# Designing a minibinder for 2-C-methyl-D-erythritol 2,4-cyclodiphosphate synthase

The target is 2-C-methyl-D-erythritol 2,4-cyclodiphosphate synthase from Actinomycetota.

Target sequence: MRIGTGFDIHRHKSDIDLFIGTVKIEGPGFIAHSDGDIVAHALIDALLGTVALGDIGDFFPSDDEKWSNASGEELVLIIKDKVYEAGLNIENIDVIVLSNIVNISSIKEKIKTSIAELLEIPPSVVSIKGKTTDGYGVLGEEEASASFVTVLGSIN

Starting binder: DDAAEDHRRVLDAFIAGLYDMKRKVRENGLPPRLVRRIDAAIEELEDRKAAGDPEDVDKLIEELQDLFVDIFLNADDDDDN

Predicted starting complex, target first:
């Protein structure tokens, strides 16, 4: 069995497009070098972790203008090719989103479908869960959202 | 055996996840108390890894996912018990 984990966190800002799990939704976007898609970025780290290929920064350095404002979709597709070339078979993806700003319940089926299509896997192996801190704690104080992704797989 | 190896791989993956979480928390200038909670979680997982007691891998994954979430759910307490 192989397992990888990924985490990402960003503060929200008005007048920036919001992308979560490669889905564009209404609401304040993320302060980041790229589109700040906390789900896509955490997924990339989790995928890379299953095959021990490093992390997102090894492939998409923040000092490289090529990746400025790059979409999470573009980055996921690149990493998909790398991890599949390394022999990854994805068995399960579990996504947890912590947000007081984004209503995950209303969009989780869209996110599930988008990830499954990008990775060419059945939607039935992708799980999306949303949780809130009810406006309290660090995420409330900092107006931030976070994502934690776990990928289970095997190598052939 | 395979069960012990899977248990170790789970703990290694979550420890790596905690180090990545700490780096990103710092990069975004988030409060130091969050870093302290992450450090406490790292220490706990290293202790479990050293103890080496195999258990149900699926249960372990669920417990560690809950631990990650709990880092962000706790109130403004400087002591993480």
């Amino acid at each position: 069995m192989r397992i990888g984990t990924g985490f990402d966190i960003h503060r929200h800002k008005s007048d920036i497009d919001l992308f979560i799990g490669t889905v564009k939704i209404e609401g304040p976007g993320f302060i980041a070098h790229s589109d700040g898609d906390i789900v896509a970025h955490a997924l990339i780290d989790a995928l890379l972790g299953t095959v021990a290929l490093g992390d997102i920064g090894d492939f998409f350095p923040s000092d490289d203008e090529k990746w400025s404002n790059a979409s999470g979709e573009e980055l996921v597709l690149i990493i998909k090719d790398k991890v599949y070339e390394a022999g990854l078979n994805i068995e399960n993806i579990d996504v947890i989103v912590l947000s007081n700003i984004v209503n995950i319940s209303s969009i989780k089926e869209k996110i599930k479908t988008s990830i499954a299509e990008l990775l060419e896997i059945p939607p039935s192996v992708v799980s999306i869960k949303g949780k809130t801190t009810d406006g309290y704690g660090v995420l409330g104080e900092e107006e931030a959202s976070a994502s934690f992704v776990t990928v289970l797989g095997s190598i052939n | 055996d395979d069960a012990a190896e899977d248990h170790r791989r789970v703990l290694d993956a979550f420890i790596a996840g905690l180090y990545d979480m700490k780096r990103k928390v710092r990069e975004n200038g988030l409060p130091p108390r969050l870093v302290r909670r992450i450090d406490a979680a790292i220490e706990e997982l290293e202790d479990r890894k050293a103890a080496g007691d195999p258990e149900d891998v699926d249960k372990l994954i669920e417990e560690l996912q809950d631990l990650f979430v709990d880092i962000f759910l706790n109130a403004d307490d400087d002591d993480d018990n």

Every structure and outcome here is a computed prediction, unverified by experiment.

## K24H, F68A, D76N

Problem: Is this design predicted to outperform the incumbent, initially the starting binder?

Solution: No, they perform alike. In the binder's first helix, His24 keeps a hydrogen bond to the backbone of target Phe7 but loses lysine's salt bridge to target Asp45. In the third helix, Ala68 still reaches target Phe148, and Asn76 removes a negative charge near target Glu141. The starting binder stays.

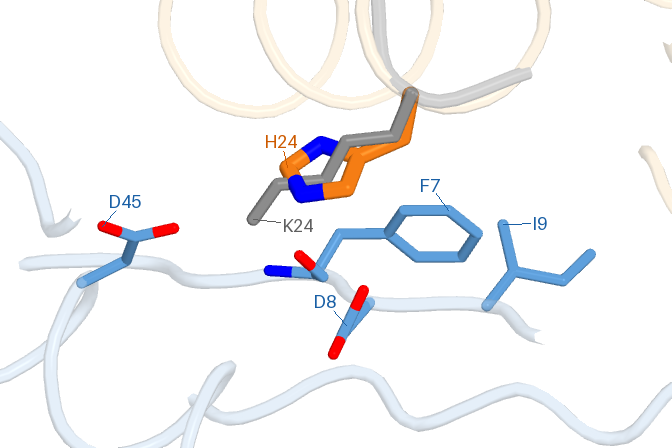
K24H, with the old side chain gray, the new one orange, and target Phe7, Asp8, Ile9 and Asp45 blue. Each close-up shows one of several predicted models, with close polar atoms joined by dashes; a bond that most other predictions lack is treated as absent in the text.

## N28L, Q65E, D76N

Problem: Are these changes beneficial, detrimental or neutral for predicted binding?

Solution: Neutral. Binder Leu28 trades hydrogen bonds to target Ile9 and His10 for nonpolar contact with Ile9. Binder Glu65 brings like charge beside target Asp94, perhaps offsetting the repulsion that Asn76 removes. The incumbent stays.

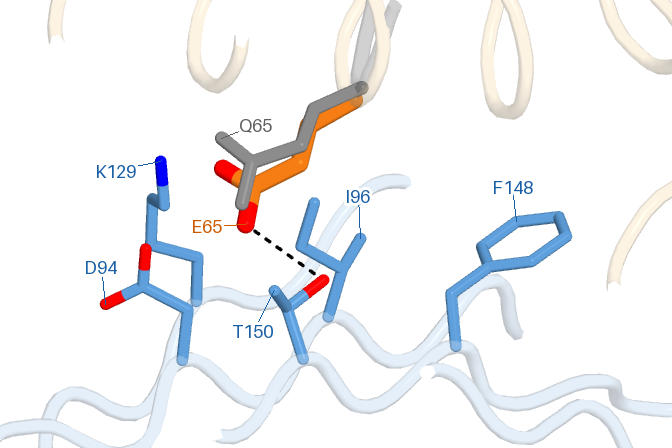
Q65E with target Asp94, Ile96, Phe148 and Thr150.

## D6K, V10L, D76H

Problem: I need predicted binding at least as good as the incumbent's. Does this design clear that bar?

Solution: No, it falls short and is dropped. Binder Lys6 and Leu10 touch target Met1 and Ile3, as their predecessors did, and binder His76 finds no lasting partner. These contacts do not explain the decline.

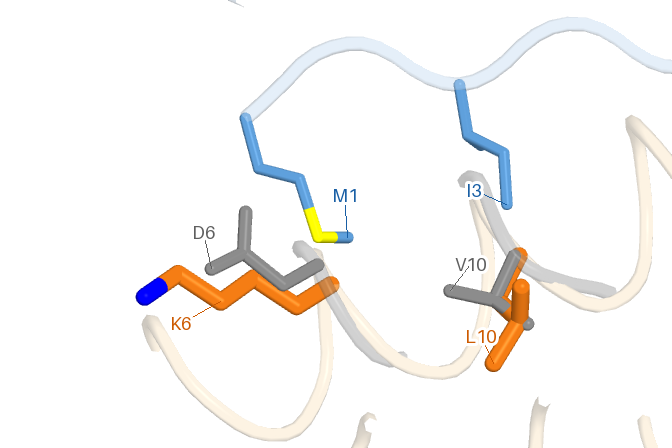
V10L and D6K with target Met1 and Ile3.

## A13S, G17T, F68A

Problem: In which direction, if any, does predicted binding move?

Solution: Upward: it improves. Binder Ser13 and Thr17, a helical turn apart, both form new hydrogen bonds with the backbone and side chain of target Thr5. Thr17 also contacts target Gly6 and Phe148, while binder Ala68 stays against Phe148. Small hydroxyl side chains probably suit this strand by satisfying its polar groups at close range, though no change is tested alone. This design becomes the incumbent.

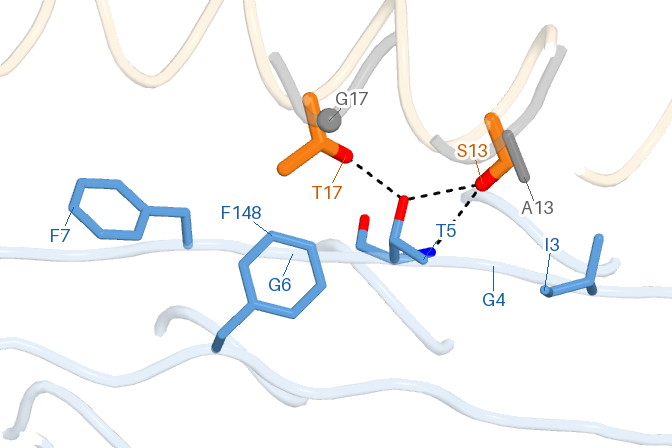
A13S and G17T with target Ile3, Thr5, Gly6 and Phe148.

## R9V, V10S, V57L, D76N

Problem: Do these changes disrupt the predicted association with the target?

Solution: No, they promote it, and the binder repositions. Binder Val9 removes a positive charge near target Arg2 and rests against Arg2 and Thr50, while binder Asp6 gains a salt bridge to Arg2. Binder Ser10 hydrogen-bonds to the backbone of target Ile3, and binder Leu57 touches Ile3, where valine touched Met1. Binder Asn76 bonds to the backbone of target Ala144.

Less repulsion and new backbone bonds plausibly help together; D76N has already appeared in designs that gained nothing. All four changes pass into the new incumbent.

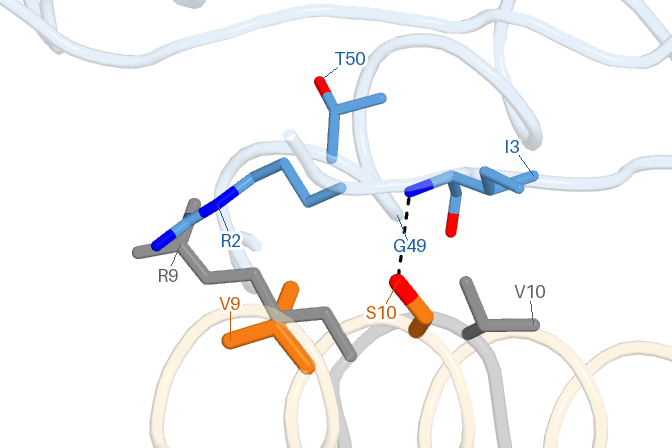
R9V and V10S with target Arg2, Ile3, Gly49 and Thr50, the old binder laid onto the new pose.

## D2K, A16Q, N28L

Problem: Is this design predicted to outperform the incumbent?

Solution: No, they perform alike. Binder Lys2 and Gln16 make new hydrogen bonds to target Ile155 and Asp55, respectively, and binder Leu28 settles against target Ile9 and Arg11. However, binder Lys24 loses its hold on target Phe7, which may cancel those additions. The incumbent stays.

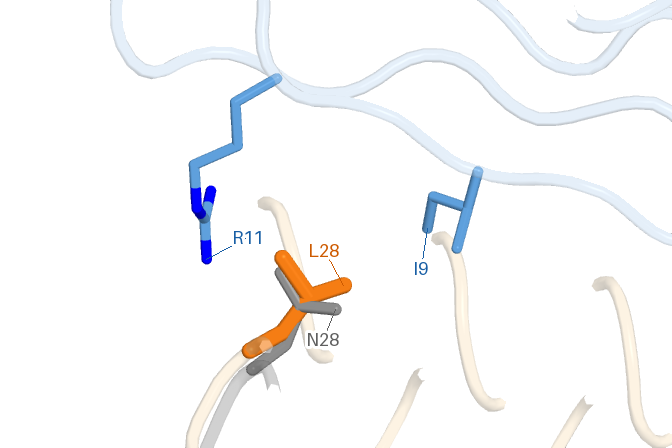
N28L with target Ile9 and Arg11.

## D6M, D20W, L57H, A68V

Problem: Are these changes beneficial, detrimental or neutral for predicted binding?

Solution: Detrimental. Binder Met6 cannot keep the salt bridge to target Arg2, and binder His57 puts a polar ring against target Ile3. Binder Trp20 bonds to the backbone of target Phe7, Val68 keeps alanine's partners, and the pose moves. The lost charge pair may outweigh the new contacts. The design is dropped.

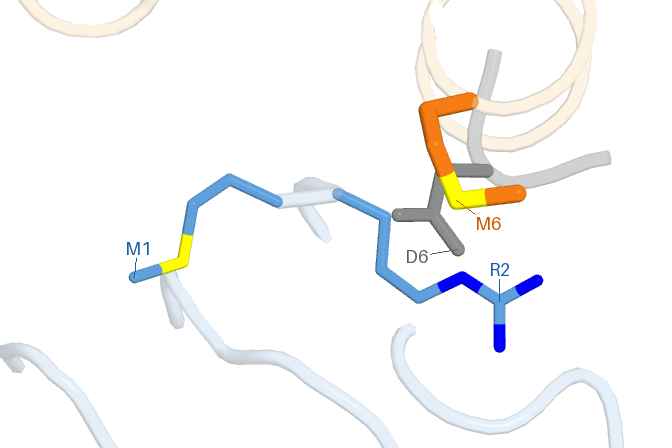
D6M with target Met1 and Arg2.

## D6V, S10Y, M21K, A68F

Problem: Does this design meet the bar set by the incumbent's predicted binding?

Solution: No, it falls far short and is dropped. It has no reliable placement, so explanations are tentative. Binder Val6 cannot pair with target Arg2, Tyr10 may crowd target Ile3, and Lys21 puts charge where methionine met target Phe7 and Phe148. Phe68 was accommodated in the starting binder, making it a weaker suspect.

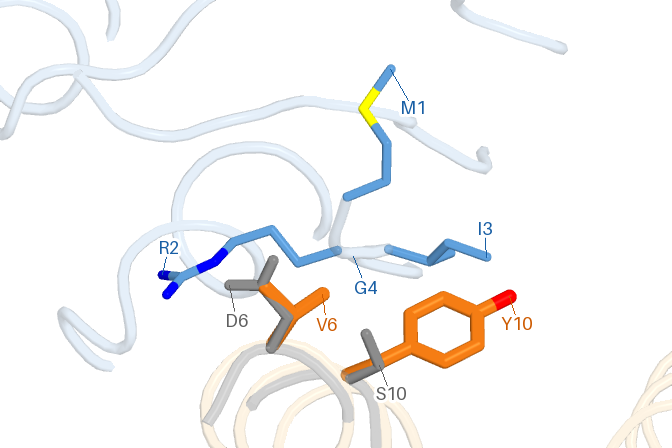
D6V and S10Y, laid onto the incumbent's pose, with target Met1, Arg2, Ile3 and Gly4.

## E5T, D20V, K24M, L64R

Problem: Which way, if any, does predicted binding move?

Solution: Sharply downward, so the incumbent stays. Binder Met24 still touches target Phe7 and Ile9 but loses lysine's backbone hydrogen bond to Phe7 and salt bridge to target Asp8. Binder Arg64 abandons leucine's contact with target Phe148. Binder Thr5 and Val20 only graze the target, and the pose shifts. Losing both polar and nonpolar anchors probably contributes.

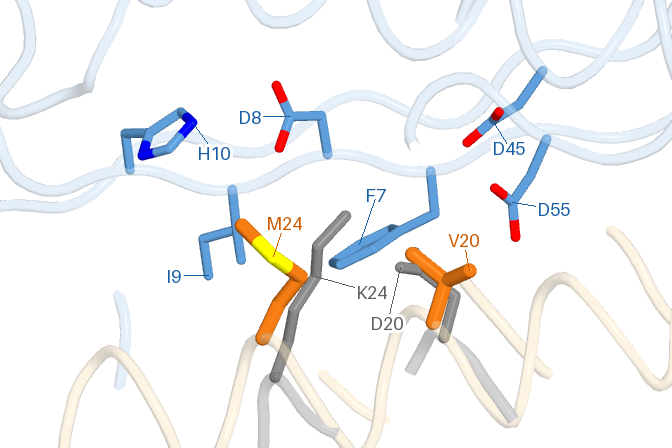
K24M and D20V with target Phe7, Asp8, Ile9 and Asp45.

## V9L, K24H, N28F, L57V

Problem: Do these changes disrupt the predicted association?

Solution: No, it is essentially unaffected. Binder His24 replaces the salt bridge to target Asp8 with a hydrogen bond, and binder Phe28 spreads over target Ile9, His10 and Arg11. Binder Leu9 sits more loosely than valine, while Val57 retains target Ile3. Gains and losses seem to balance, and the incumbent stays.

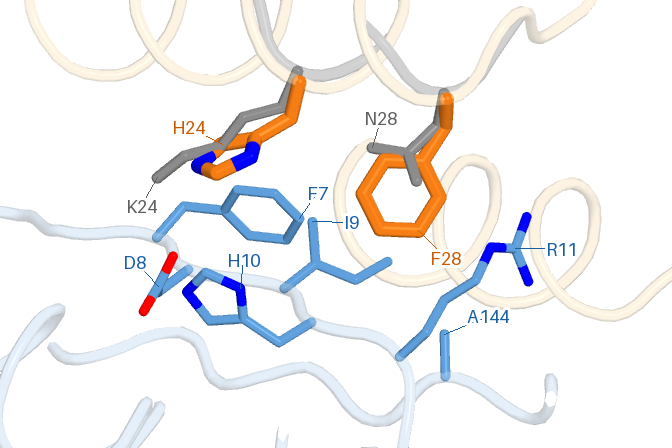
K24H and N28F with target Asp8, Ile9, His10 and Arg11.

## S13E, F14W, K24R, A75D

Problem: Is this design predicted to outperform the incumbent?

Solution: No, it badly underperforms and is dropped. Binder Glu13 still bonds to target Thr5, and binder Arg24 pairs with target Asp8 and Asp45. But binder Trp14 loses target Ile3, and binder Asp75 lies near the like-charged target Glu141. The pose shifts, separating binder Asp6 from target Arg2. Added bulk and repulsion may be responsible.

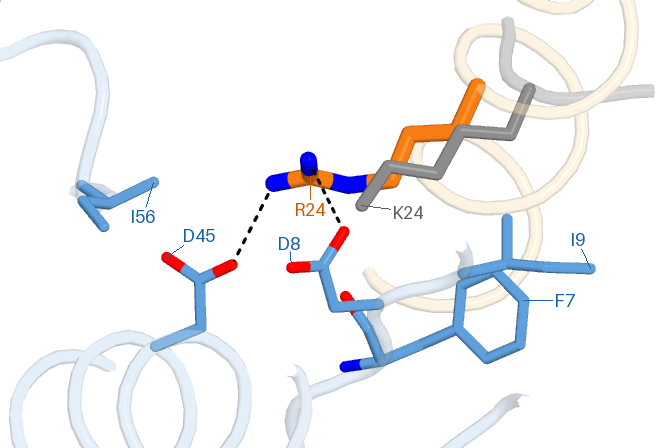
K24R with target Phe7, Asp8, Ile9 and Asp45.

## I61L, L64V, I71M

Problem: Are these changes beneficial, detrimental or neutral for predicted binding?

Solution: Neutral. Binder Leu61 moves from target Ile3 to Phe148 and Thr150, while binder Val64 and Met71 keep target Phe148 and Phe7, respectively. This face of the third helix seems to accept varied nonpolar shapes. The incumbent stays.

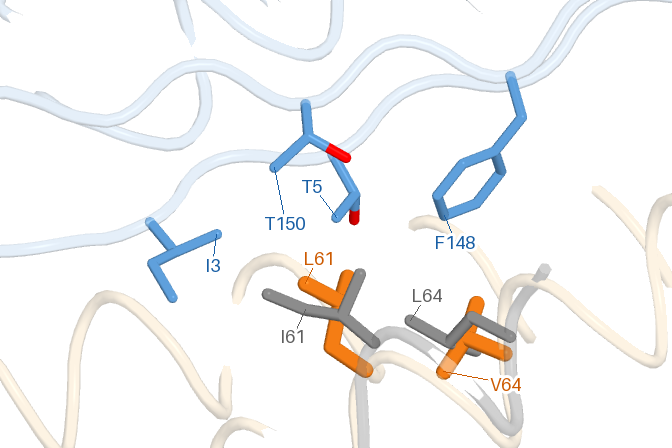
I61L and L64V with target Ile3, Phe148 and Thr150.

## K24H, L73I, A75V

Problem: Does this design clear the bar of the incumbent's predicted binding?

Solution: Yes, it matches it, without replacing it. Binder His24 touches target Phe7 and Ile9 but has no salt bridge, suggesting that bridge is dispensable here. Binder Ile73 loosens against target Thr133, while binder Val75 adds contact with target Ile9 and Ala144, possibly compensating.

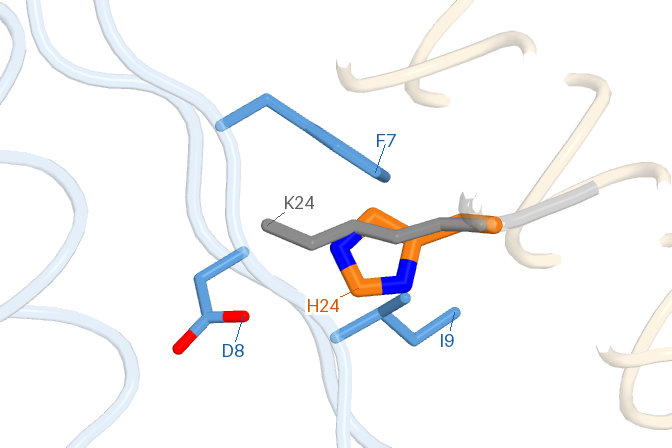
K24H with target Phe7, Asp8 and Ile9.

## S10V, T17S, N76D

Problem: In which direction, if any, does predicted binding move?

Solution: Steeply downward, and the design is dropped. Binder Val10, Ser17 and Asp76 lose the hydrogen bonds to target Ile3, Thr5 and Ala144, respectively. The binder moves, and its Asp6 loses target Arg2. Serine keeps a hydroxyl, so threonine's methyl may help position that group. Val10 and Asp76 served in earlier incumbents, so the combination probably matters.

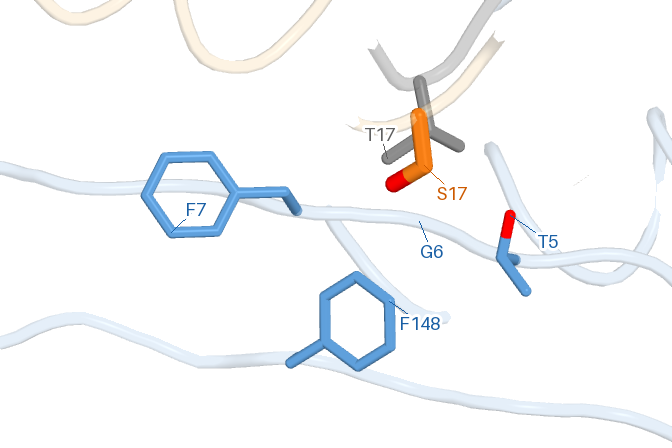
T17S with target Thr5, Gly6, Phe7 and Phe148.

## F14K, M21R, L73P

Problem: Do these changes disrupt the predicted association?

Solution: Yes, severely, and the design is dropped. No dependable bound arrangement emerges. Binder Lys14 and Arg21 put charges where nonpolar side chains covered target Ile3, Thr5, Phe7 and Phe148. Binder Pro73 may distort the third helix where leucine met target Thr133. Any of these could contribute.

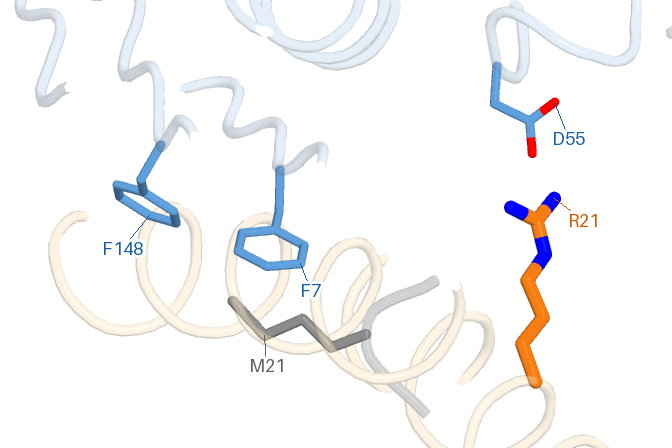
M21R, laid onto the incumbent's pose, with target Phe7, Asp55 and Phe148.

## F14A, Q65R, V69D, F72Y

Problem: Is this design predicted to outperform the incumbent?

Solution: No, they perform alike. Binder Arg65 and Asp69 form salt bridges with target Asp94 and Lys131, respectively, and binder Tyr72 adds a hydrogen bond to the backbone of target Asn100. Meanwhile, binder Ala14 loses target Ile3, and position 69 loses target Leu98. Polar gains may offset nonpolar losses. The incumbent stays.

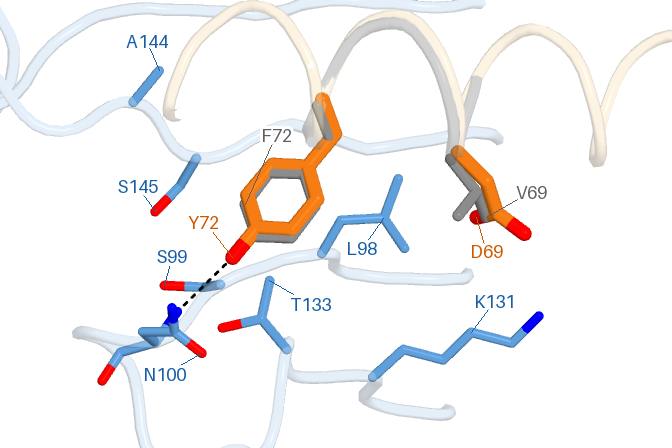
F72Y and V69D with target Leu98, Asn100, Lys131 and Thr133.

## The resulting binder

The best design overall carries R9V, V10S, A13S, G17T, V57L, F68A and D76N. It is predicted to bind better than the start, with a confidently modelled interface.

Final sequence: DDAAEDHRVSLDSFIATLYDMKRKVRENGLPPRLVRRIDAAIEELEDRKAAGDPEDLDKLIEELQDLAVDIFLNANDDDDN

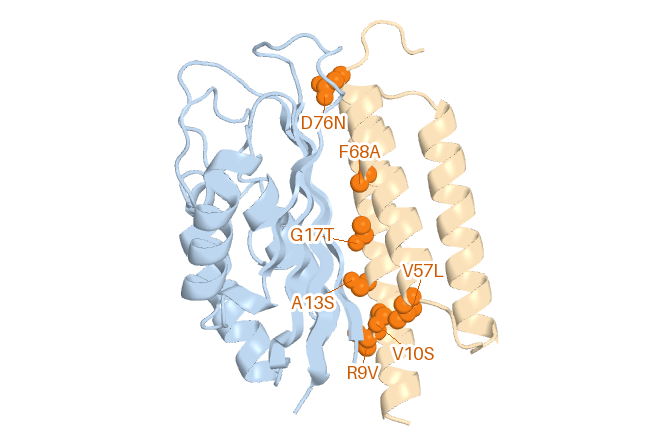
The final complex, with the target pale blue, the binder pale orange, and side chains that differ from the start as orange spheres.

## What this target wants

The predictions favor small hydroxyl side chains along the target's first strand: binder Ser10, Ser13 and Thr17 bond to the backbone at target Ile3 and Thr5. Near target Arg2, they favor an acidic binder position 6 and a nonpolar position 9. At the far end, binder Asn76 bonds to target Ala144.

They also favor nonpolar cover for target Ile3, Phe7 and Phe148, supplied by binder positions 14, 21, 57, 61, 64, 68 and 71, with an aromatic position 72 against target Leu98. Lysine or histidine suits binder position 24. Extra contacts from binder positions 2, 16, 28, 65 and 69 bring no net predicted gain in the combinations tried.

The features to avoid, each seen only alongside other changes, are positive charge at binder positions 14, 21 and 64, bulk at 10 and 13, loss of Asp6 or Thr17, acidic residues at 75 and 76, and proline in the third helix.